# Designing a minibinder for a PqqD family protein

The target is a PqqD family protein from unclassified Acidobacteriota, or possibly one domain of it.

Target sequence: MTLGNNTIWMISPDVRSTYTEDGAVLLDIKKGVCYGLNPTAARVWGTIEGNSQGLTLESIVNAMERHFPVPRQQLAGDTAECLQKLLHMGLIQLNGHSRSSDAPPGGS

Starting binder sequence: MLSEKERKKILDEIFEDVDKYLKTKDSVYKRLILKKLKKIAGGESLMDIIAYMAKNGKDKKKIEEGFNIIAELFNEVKKEQ

Predicted structure:
């Protein structure tokens, strides 16, 4: 049970996508920037897109596990790295629970 | 093999046809787009075409709608090779 991961990964509302034989093509309509995804990244993307309410990392890894015969720990690391790259490019976003107590009490 | 000037001209014509299709919904413009995509598909990736449209687009809604129609028709071109 992974109760500590309440973060929901979601597709950015400004991104449109289409799938190709080589992966996917994404367009960030706000920035006017186009991105290509390799087949593995396109599957991560498709998994999230197919679930409009978003998914946790665990759920994404569960879906990826069905397609890749690698140890789960390795797959989870690779999937998290992919998600971080997509996040830094602004293509996905976090819609998880906020913790108001994240700041230490003495750090005010 | 198309020159850069010829490629740019065809891309501009495609986007004019997309605009006309979006305004009129007349299927003739979809057929014209498809014909022109066939001319450039060997030398242009879908990403190149979309990047050109996004760079030259002025209206977010038109860019989004243009993406949808171009992606649909480009996929059709690739199926037929």
């Amino acid at each position: 049970m992974t109760l500590g991961n309440n973060t929901i990964w979601m597709i950015s509302p400004d991104v449109r996508s289409t799938y190709t034989e080589d992966g996917a093509v994404l367009l960030d309509i706000k920035k006017g920037v186009c991105y290509g995804l390799n087949p593995t990244a396109a599957r991560v993307w498709g998994t999230i897109e197919g679930n409009s309410q978003g998914l946790t990392l665990e759920s994404i890894v569960n879906a990826m596990e069905r397609h890749f015969p690698v140890p789960r720990q390795q797959l989870a690391g690779d999937t998290a790295e992919c998600l971080q790259k997509l996040l830094h490019m602004g293509l996905i976003q976090l819609n998880g629970h906020s913790r108001s107590s994240d700041a230490p009490p003495g750090g005010s | 093999m198309l020159s850069e000037k010829e490629r740019k001209k065809i891309l501009d014509e495609i986007f004019e046809d997309v605009d006309k299709y979006l305004k009129t919904k007349d299927s003739v413009y979809k057929r014209l787009i498809l014909k022109k995509l066939k001319k450039i598909a060997g030398g242009e990736s879908l990403m190149d075409i979309i990047a050109y449209m996004a760079k030259n687009g002025k209206d977010k809604k038109k860019i989004e709608e243009g993406f949808n129609i171009i992606a649909e028709l480009f996929n059709e071109v690739k199926k037929e090779q």

All structures and binding effects here are model predictions, and experiments might show something different.

## Helix 3 and the target strand around Cys34

Q: The binder's Met47, on helix 3, lies against the target's Val25, Cys34, Tyr35 and Gly36. Would leucine in place of Met47 be a predicted gain or loss for binding?

A: A gain, and this mutant becomes the current lead. Leucine keeps the same partners, although the binder's Ile50 slips off the target's Cys34. Leucine may cover this largely nonpolar patch with less flexibility to give up than methionine.

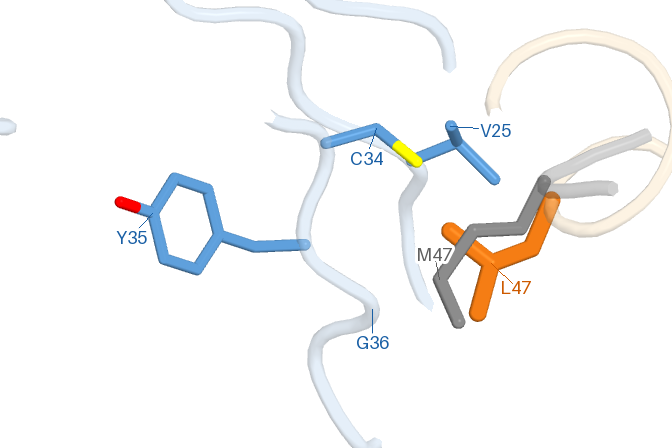
Leucine in place of Met47 beside the target's Val25, Cys34, Tyr35 and Gly36, with the old side chain gray, the new one orange and target residues blue. Here and below, any dashes link polar atoms that lie close in one sampled model; the description keeps to bonds found in a majority of the models.

Q: Farther along helix 3, Ala54 rests on the target's Gly32. What is the predicted verdict on lysine in place of Ala54?

A: Strongly detrimental, so the lead stands. The model finds no reliable way to dock the mutant. Glycine allows a close approach to the target's backbone, which may leave little room for a long, charged side chain.

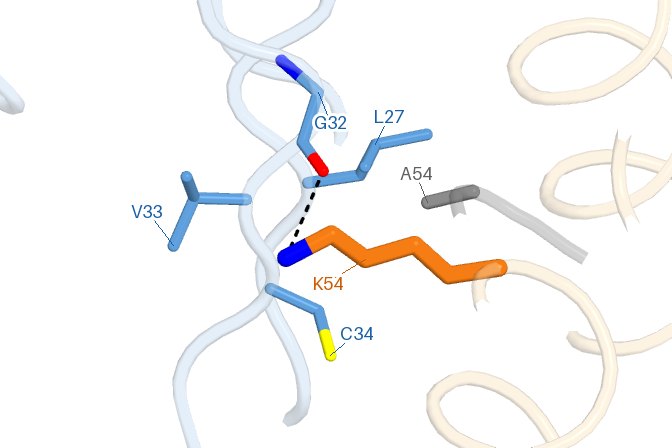
Lysine in place of Ala54, with the target's Leu27, Gly32, Val33 and Cys34.

## Helix 4 and the target's Arg16 to Lys30 stretch

Q: The binder's Ile69, on helix 4, has no lasting contact with the target. With alanine in place of Ile69, is the mutant expected to keep, gain or lose binding?

A: Likely to lose binding, and the mutation is dropped. Alanine makes no steady contact either, so the interface offers no explanation. Isoleucine might support the binder's own fold.

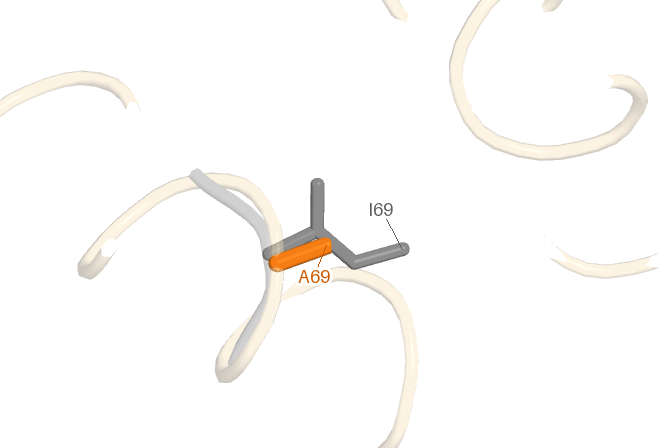
Alanine in place of Ile69, with no target residue near enough to draw.

Q: In the current lead, Lys60 of helix 4 leans on the target's Lys30. Does aspartate in place of Lys60 weaken predicted binding?

A: No, binding looks about the same, and the lead keeps lysine. Aspartate only grazes the target's Ile29 and Lys30. Since reversing the charge matters so little, this loop contact probably contributes little.

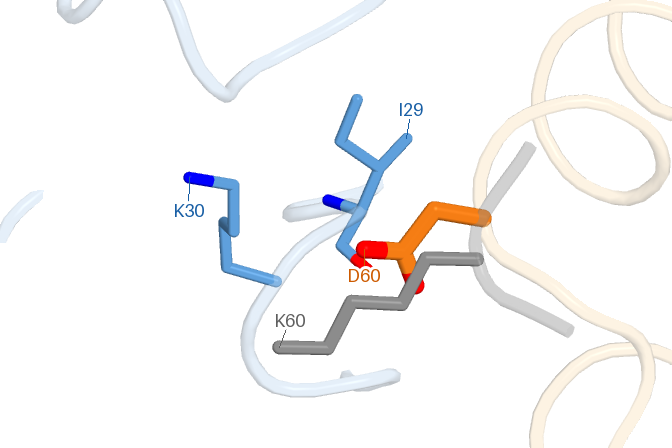
Aspartate in place of Lys60, near the target's Ile29 and Lys30.

Q: On helix 4, Phe67 covers the target's Arg16, Ser17, Thr18 and Leu27, while Asn75 hydrogen-bonds to Thr18. Would valine in place of Phe67, with leucine in place of Asn75, be a computed gain or loss?

A: A large loss, with no trustworthy bound arrangement, so neither is kept. Valine cannot span the surface that the ring covers, and leucine's side chain cannot hydrogen-bond. Either could be responsible.

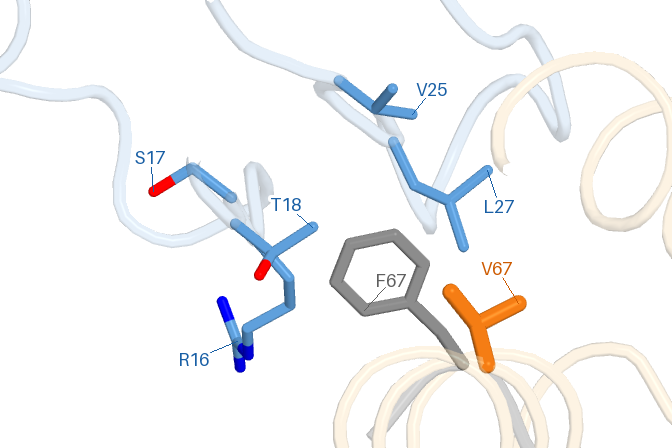
Valine in place of Phe67, laid onto the earlier design's pose, with the target's Arg16, Ser17, Thr18, Val25 and Leu27.

Q: The binder's Glu64 touches the target's Ile29 and forms a salt bridge with Arg16, which Phe67 also contacts. What is the modelled verdict on alanine in place of Glu64 plus aspartate in place of Phe67?

A: Severely detrimental, and the lead is unchanged. Again the model cannot place the binder with confidence. The pair removes a salt bridge and puts a charge where a ring meets the target's nonpolar Leu27. Both are plausible causes, and this mutant cannot separate them.

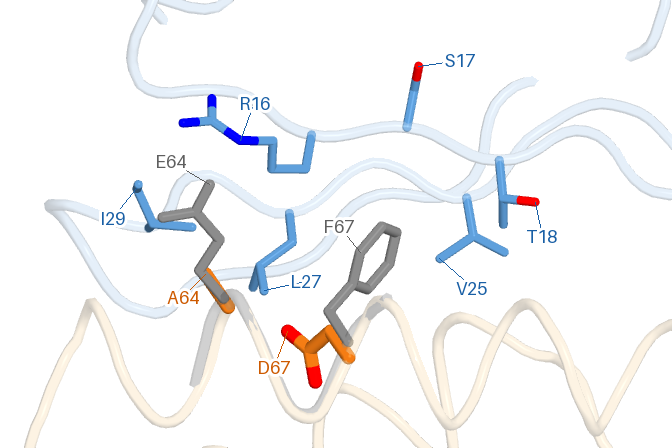
Aspartate in place of Phe67 and alanine in place of Glu64, laid onto the earlier design's pose, with the target's Arg16, Ser17, Thr18, Val25, Leu27 and Ile29.

## Around the target's Val25, Arg16 and Thr18

Q: Leu46, on the binder's helix 3, sits against the target's Val25. Should valine in place of Leu46 be expected to keep, gain or lose binding?

A: Likely to lose a great deal, so leucine stays. No convincing complex emerges. Valine may be too short to reach Val25, and its branching next to the backbone also suits a helix less well.

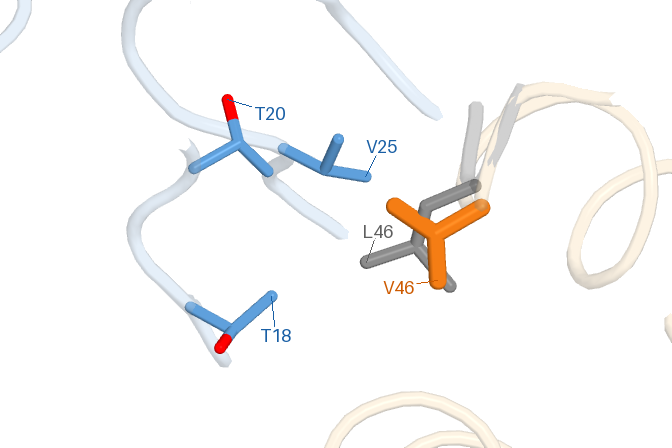
Valine in place of Leu46, laid onto the earlier design's pose, with the target's Thr18, Thr20 and Val25.

Q: Asn68, on helix 4, does not consistently touch the target. Does tyrosine in place of Asn68 weaken binding in the model?

A: No, it strengthens it, making this mutant the current lead. Tyrosine reaches the target's Arg16. Aromatic rings pair well with arginine's flat, charged end, so the new contact probably explains the improvement.

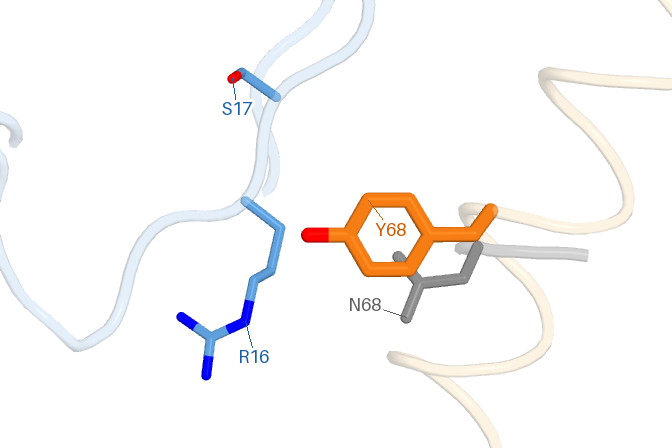
Tyrosine in place of Asn68, with the target's Arg16 and Ser17.

Q: The binder's Leu46 still rests on the target's Val25. Would phenylalanine in place of Leu46 be a predicted gain or loss?

A: A loss, and it is not carried forward. The ring touches the target's Thr18 as well as Val25, but the binder's Glu64 loses contact with the target's Ile29. The extra bulk may shift the binder. With valine also faring poorly, this spot seems to favor leucine's size and shape.

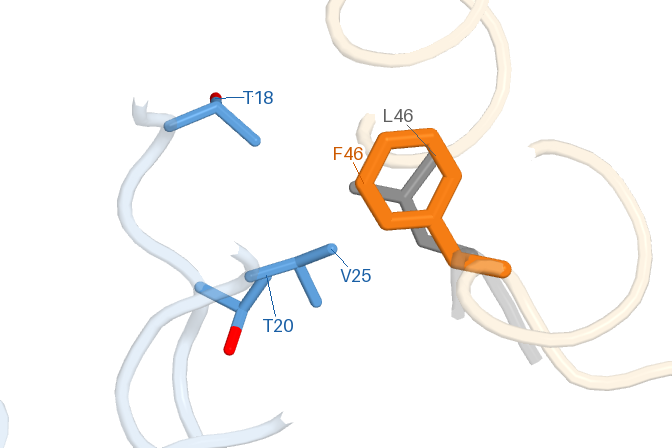
Phenylalanine in place of Leu46, with the target's Thr18, Thr20 and Val25.

Q: In the current lead, Ile50 of helix 3 only brushes the target's Val25, Leu27 and Cys34, and Asn75 of helix 4 just skims Thr18, Tyr19 and Thr20. What is the computed verdict on valine in place of Ile50 with lysine in place of Asn75?

A: Beneficial, and both enter the lead. Val50 settles on the target's Cys34, while Lys75 hydrogen-bonds to Thr18 and the backbone of Tyr19. The binder's Ile63 also comes to rest on the target's Leu27. The smaller valine may let the helices sit closer, and lysine has more reach than asparagine, but neither can be credited alone.

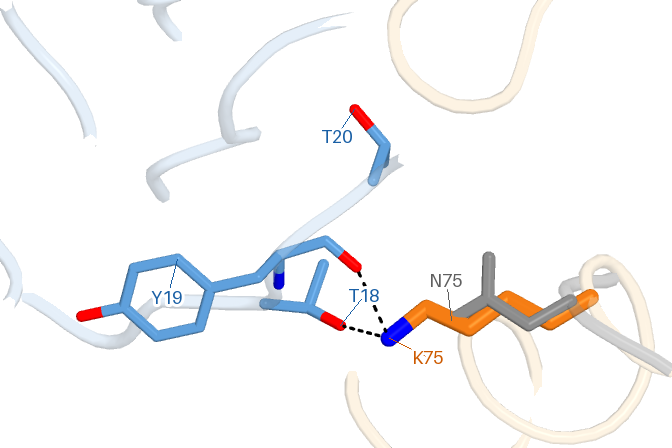
Lysine in place of Asn75, with the target's Thr18, Tyr19 and Thr20.

## The two-helix binding face and the helices behind it

Q: The binder's Leu47 contacts the target's Val25, Cys34 and Tyr35, and Ala54 contacts Gly32. With arginine in place of Leu47 and asparagine in place of Ala54, is binding expected to hold, rise or fall?

A: Likely to fall sharply, so both are discarded. Arg47 keeps the target's Val25 and Tyr35 but loses Cys34. Asn54 touches Leu27 and Gly32 and hydrogen-bonds to the Gly32 backbone, while the binder's Ile63 leaves Leu27. The new bond apparently cannot offset the cost of polar groups on a largely nonpolar surface, though each mutation's share is unknown.

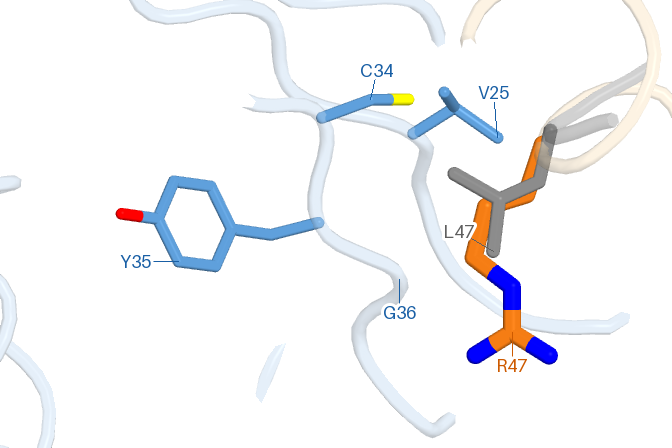
Arginine in place of Leu47, with the target's Val25, Cys34, Tyr35 and Gly36.

Q: Leu32 and Ala41, on the binder's helix 2, make no stable target contact. Does lysine in place of Leu32, together with isoleucine in place of Ala41, weaken predicted binding?

A: No, the pair strengthens it and joins the current lead. Neither new residue engages the target steadily, so contacts do not account for this. One or both might stabilize the binder itself.

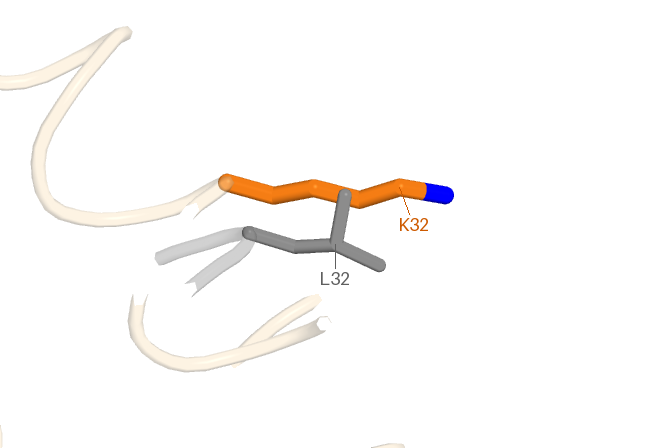
Lysine in place of Leu32, with no target residue close enough to show.

Q: The binder's Leu46 meets the target's Val25, and Phe67 now spans Arg16, Ser17, Thr18, Val25 and Leu27. Would phenylalanine in place of Leu46, plus threonine in place of Phe67, be a modelled gain or loss?

A: A large loss that leaves no dependable docked structure, and the lead stands. Phe46 alone was less harmful in an earlier lead, which suggests that losing the Phe67 ring adds to the damage.

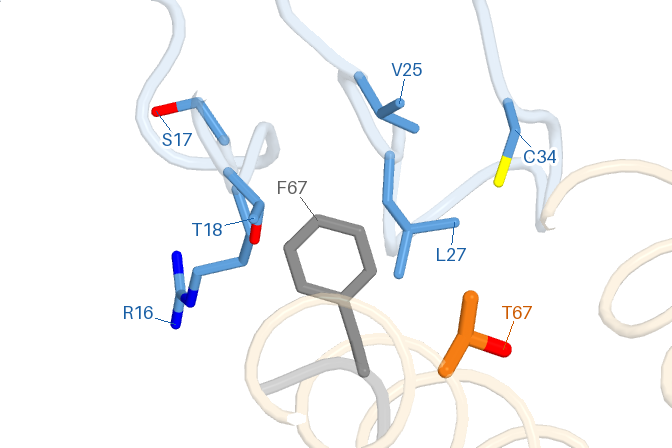
Threonine in place of Phe67, with the target's Arg16, Ser17, Thr18, Val25, Leu27 and Cys34.

Q: Leu47 lies on the target's Val25, Cys34 and Tyr35, and Ile63 of helix 4 lies on Leu27. What is the predicted verdict on methionine in place of Leu47 with glutamate in place of Ile63?

A: Strongly detrimental, and neither is adopted. The model cannot settle on a binding mode. Methionine was workable in the starting design, so suspicion falls mainly on glutamate, which would put a charge against the target's Leu27. It is not tested alone, however.

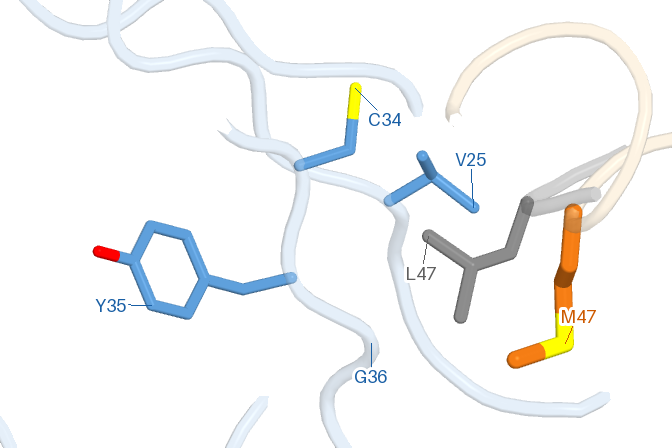
Methionine in place of Leu47, laid onto the earlier design's pose, with the target's Val25, Cys34, Tyr35 and Gly36.

Q: The binder's Ala54 still sits on the target's Gly32. Is valine in place of Ala54 expected to keep, gain or lose binding?

A: Likely to keep it, and alanine stays in the lead. Valine holds the Gly32 contact, though the binder's Ala51 loses the target's Cys34. Unlike lysine, a compact nonpolar side chain seems to fit here.

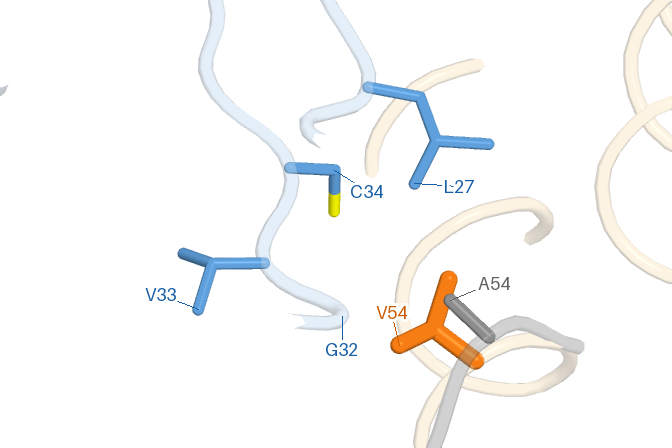
Valine in place of Ala54, with the target's Leu27, Gly32, Val33 and Cys34.

Q: The binder's Glu16, on helix 1, and Leu34, on helix 2, have no persistent target contacts. Does lysine in place of both Glu16 and Leu34 weaken computed binding?

A: No, binding looks essentially unaffected, and the lead is retained. Neither lysine holds a contact with the target, which may be why the added positive charge matters little.

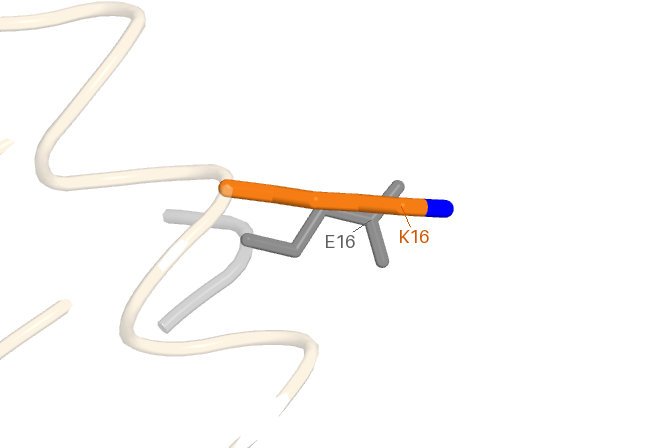
Lysine in place of Glu16, with no target residue within drawing range.

Q: Ala71, on helix 4, nestles against the target's Thr18. Would isoleucine in place of Ala71 be a predicted gain or loss?

A: A large loss, so alanine remains. Isoleucine still touches Thr18, and the contacts alone do not explain the drop. The helix may pass too close to the target's strand to accommodate a bulky, branched side chain.

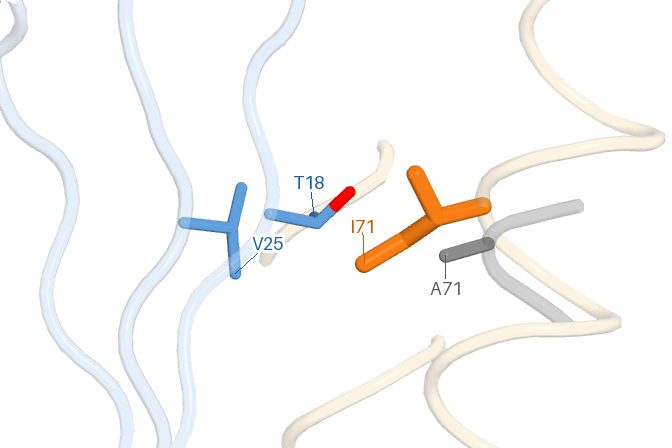
Isoleucine in place of Ala71, with the target's Thr18 and Val25.

Q: Asp19, on the binder's helix 1, has no steady target partner, while Ala54 touches the target's Gly32. What is the modelled verdict on glutamate in place of Asp19 with valine in place of Ala54?

A: Neutral, and the lead does not change. Glu19 makes no lasting contact and Val54 stays on Gly32. The binder's Val50 gains the target's Val25 while Ala51 loses Cys34. The outcome matches Val54 alone, suggesting that Glu19 has little effect.

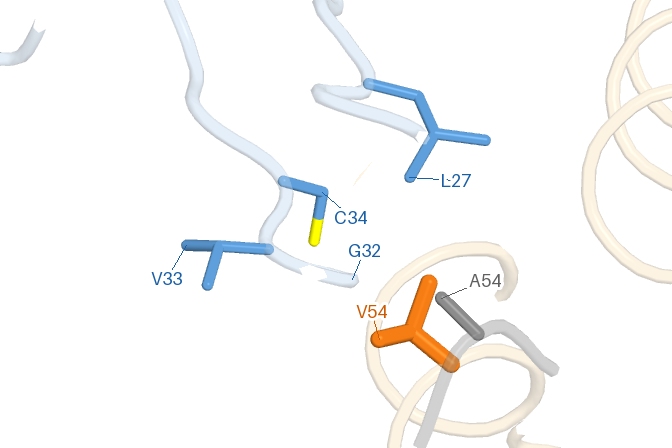
Valine in place of Ala54, beside the target's Leu27, Gly32, Val33 and Cys34.

## What the target wants from a binder

The best design is the lead reached with the Lys32 and Ile41 mutations, and it also carries Leu47, Val50, Tyr68 and Lys75. It is predicted to bind far better than the starting design, and its interface is modelled with confidence.

Final binder sequence: MLSEKERKKILDEIFEDVDKYLKTKDSVYKRKILKKLKKIIGGESLLDIVAYMAKNGKDKKKIEEGFYIIAELFKEVKKEQ

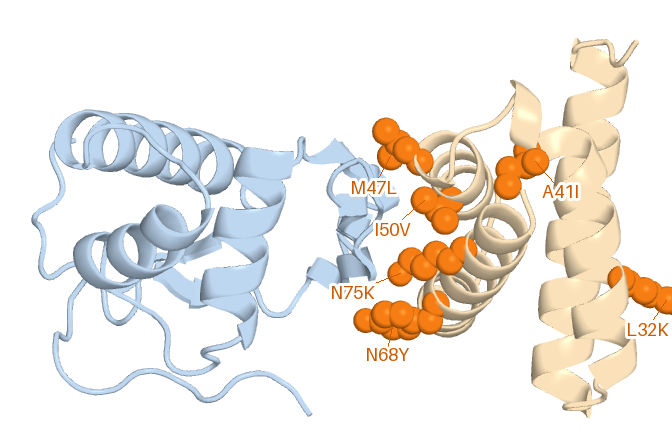
The whole final complex, with the target pale blue, the binder pale orange and side chains that differ from the start as orange spheres.

The predictions favor two helices laid across the target's strands, with closely fitted nonpolar side chains in the middle. On helix 3, they favor Leu46 against the target's Val25, and Leu47 over Val25, Cys34 and Tyr35. The binder's Val50 and Ala51 meet Cys34, and position 54, facing Gly32, accepts alanine or valine.

On helix 4, the favored design has Ile63 on the target's Leu27, Phe67 stretching from Arg16 to Leu27, and a small Ala71 against Thr18. Polar partners lie around this center. The binder's Glu64 and Tyr68 give the target's Arg16 a salt bridge and an aromatic neighbor, and Lys75 hydrogen-bonds to Thr18 and the Tyr19 backbone. The binder's Lys60 bonds to the backbone of the target's Lys30, although that position tolerated aspartate in an earlier lead.

The predictions argue against lysine at binder position 54, bulk at 71, and resizing Leu46 in either direction. Charges at 47 or 63 and any replacement of Phe67 also look risky, though that evidence comes only from double mutants. Residues without target contacts deserve care too, since the predictions favor keeping Ile69 and adding the Lys32 and Ile41 pair.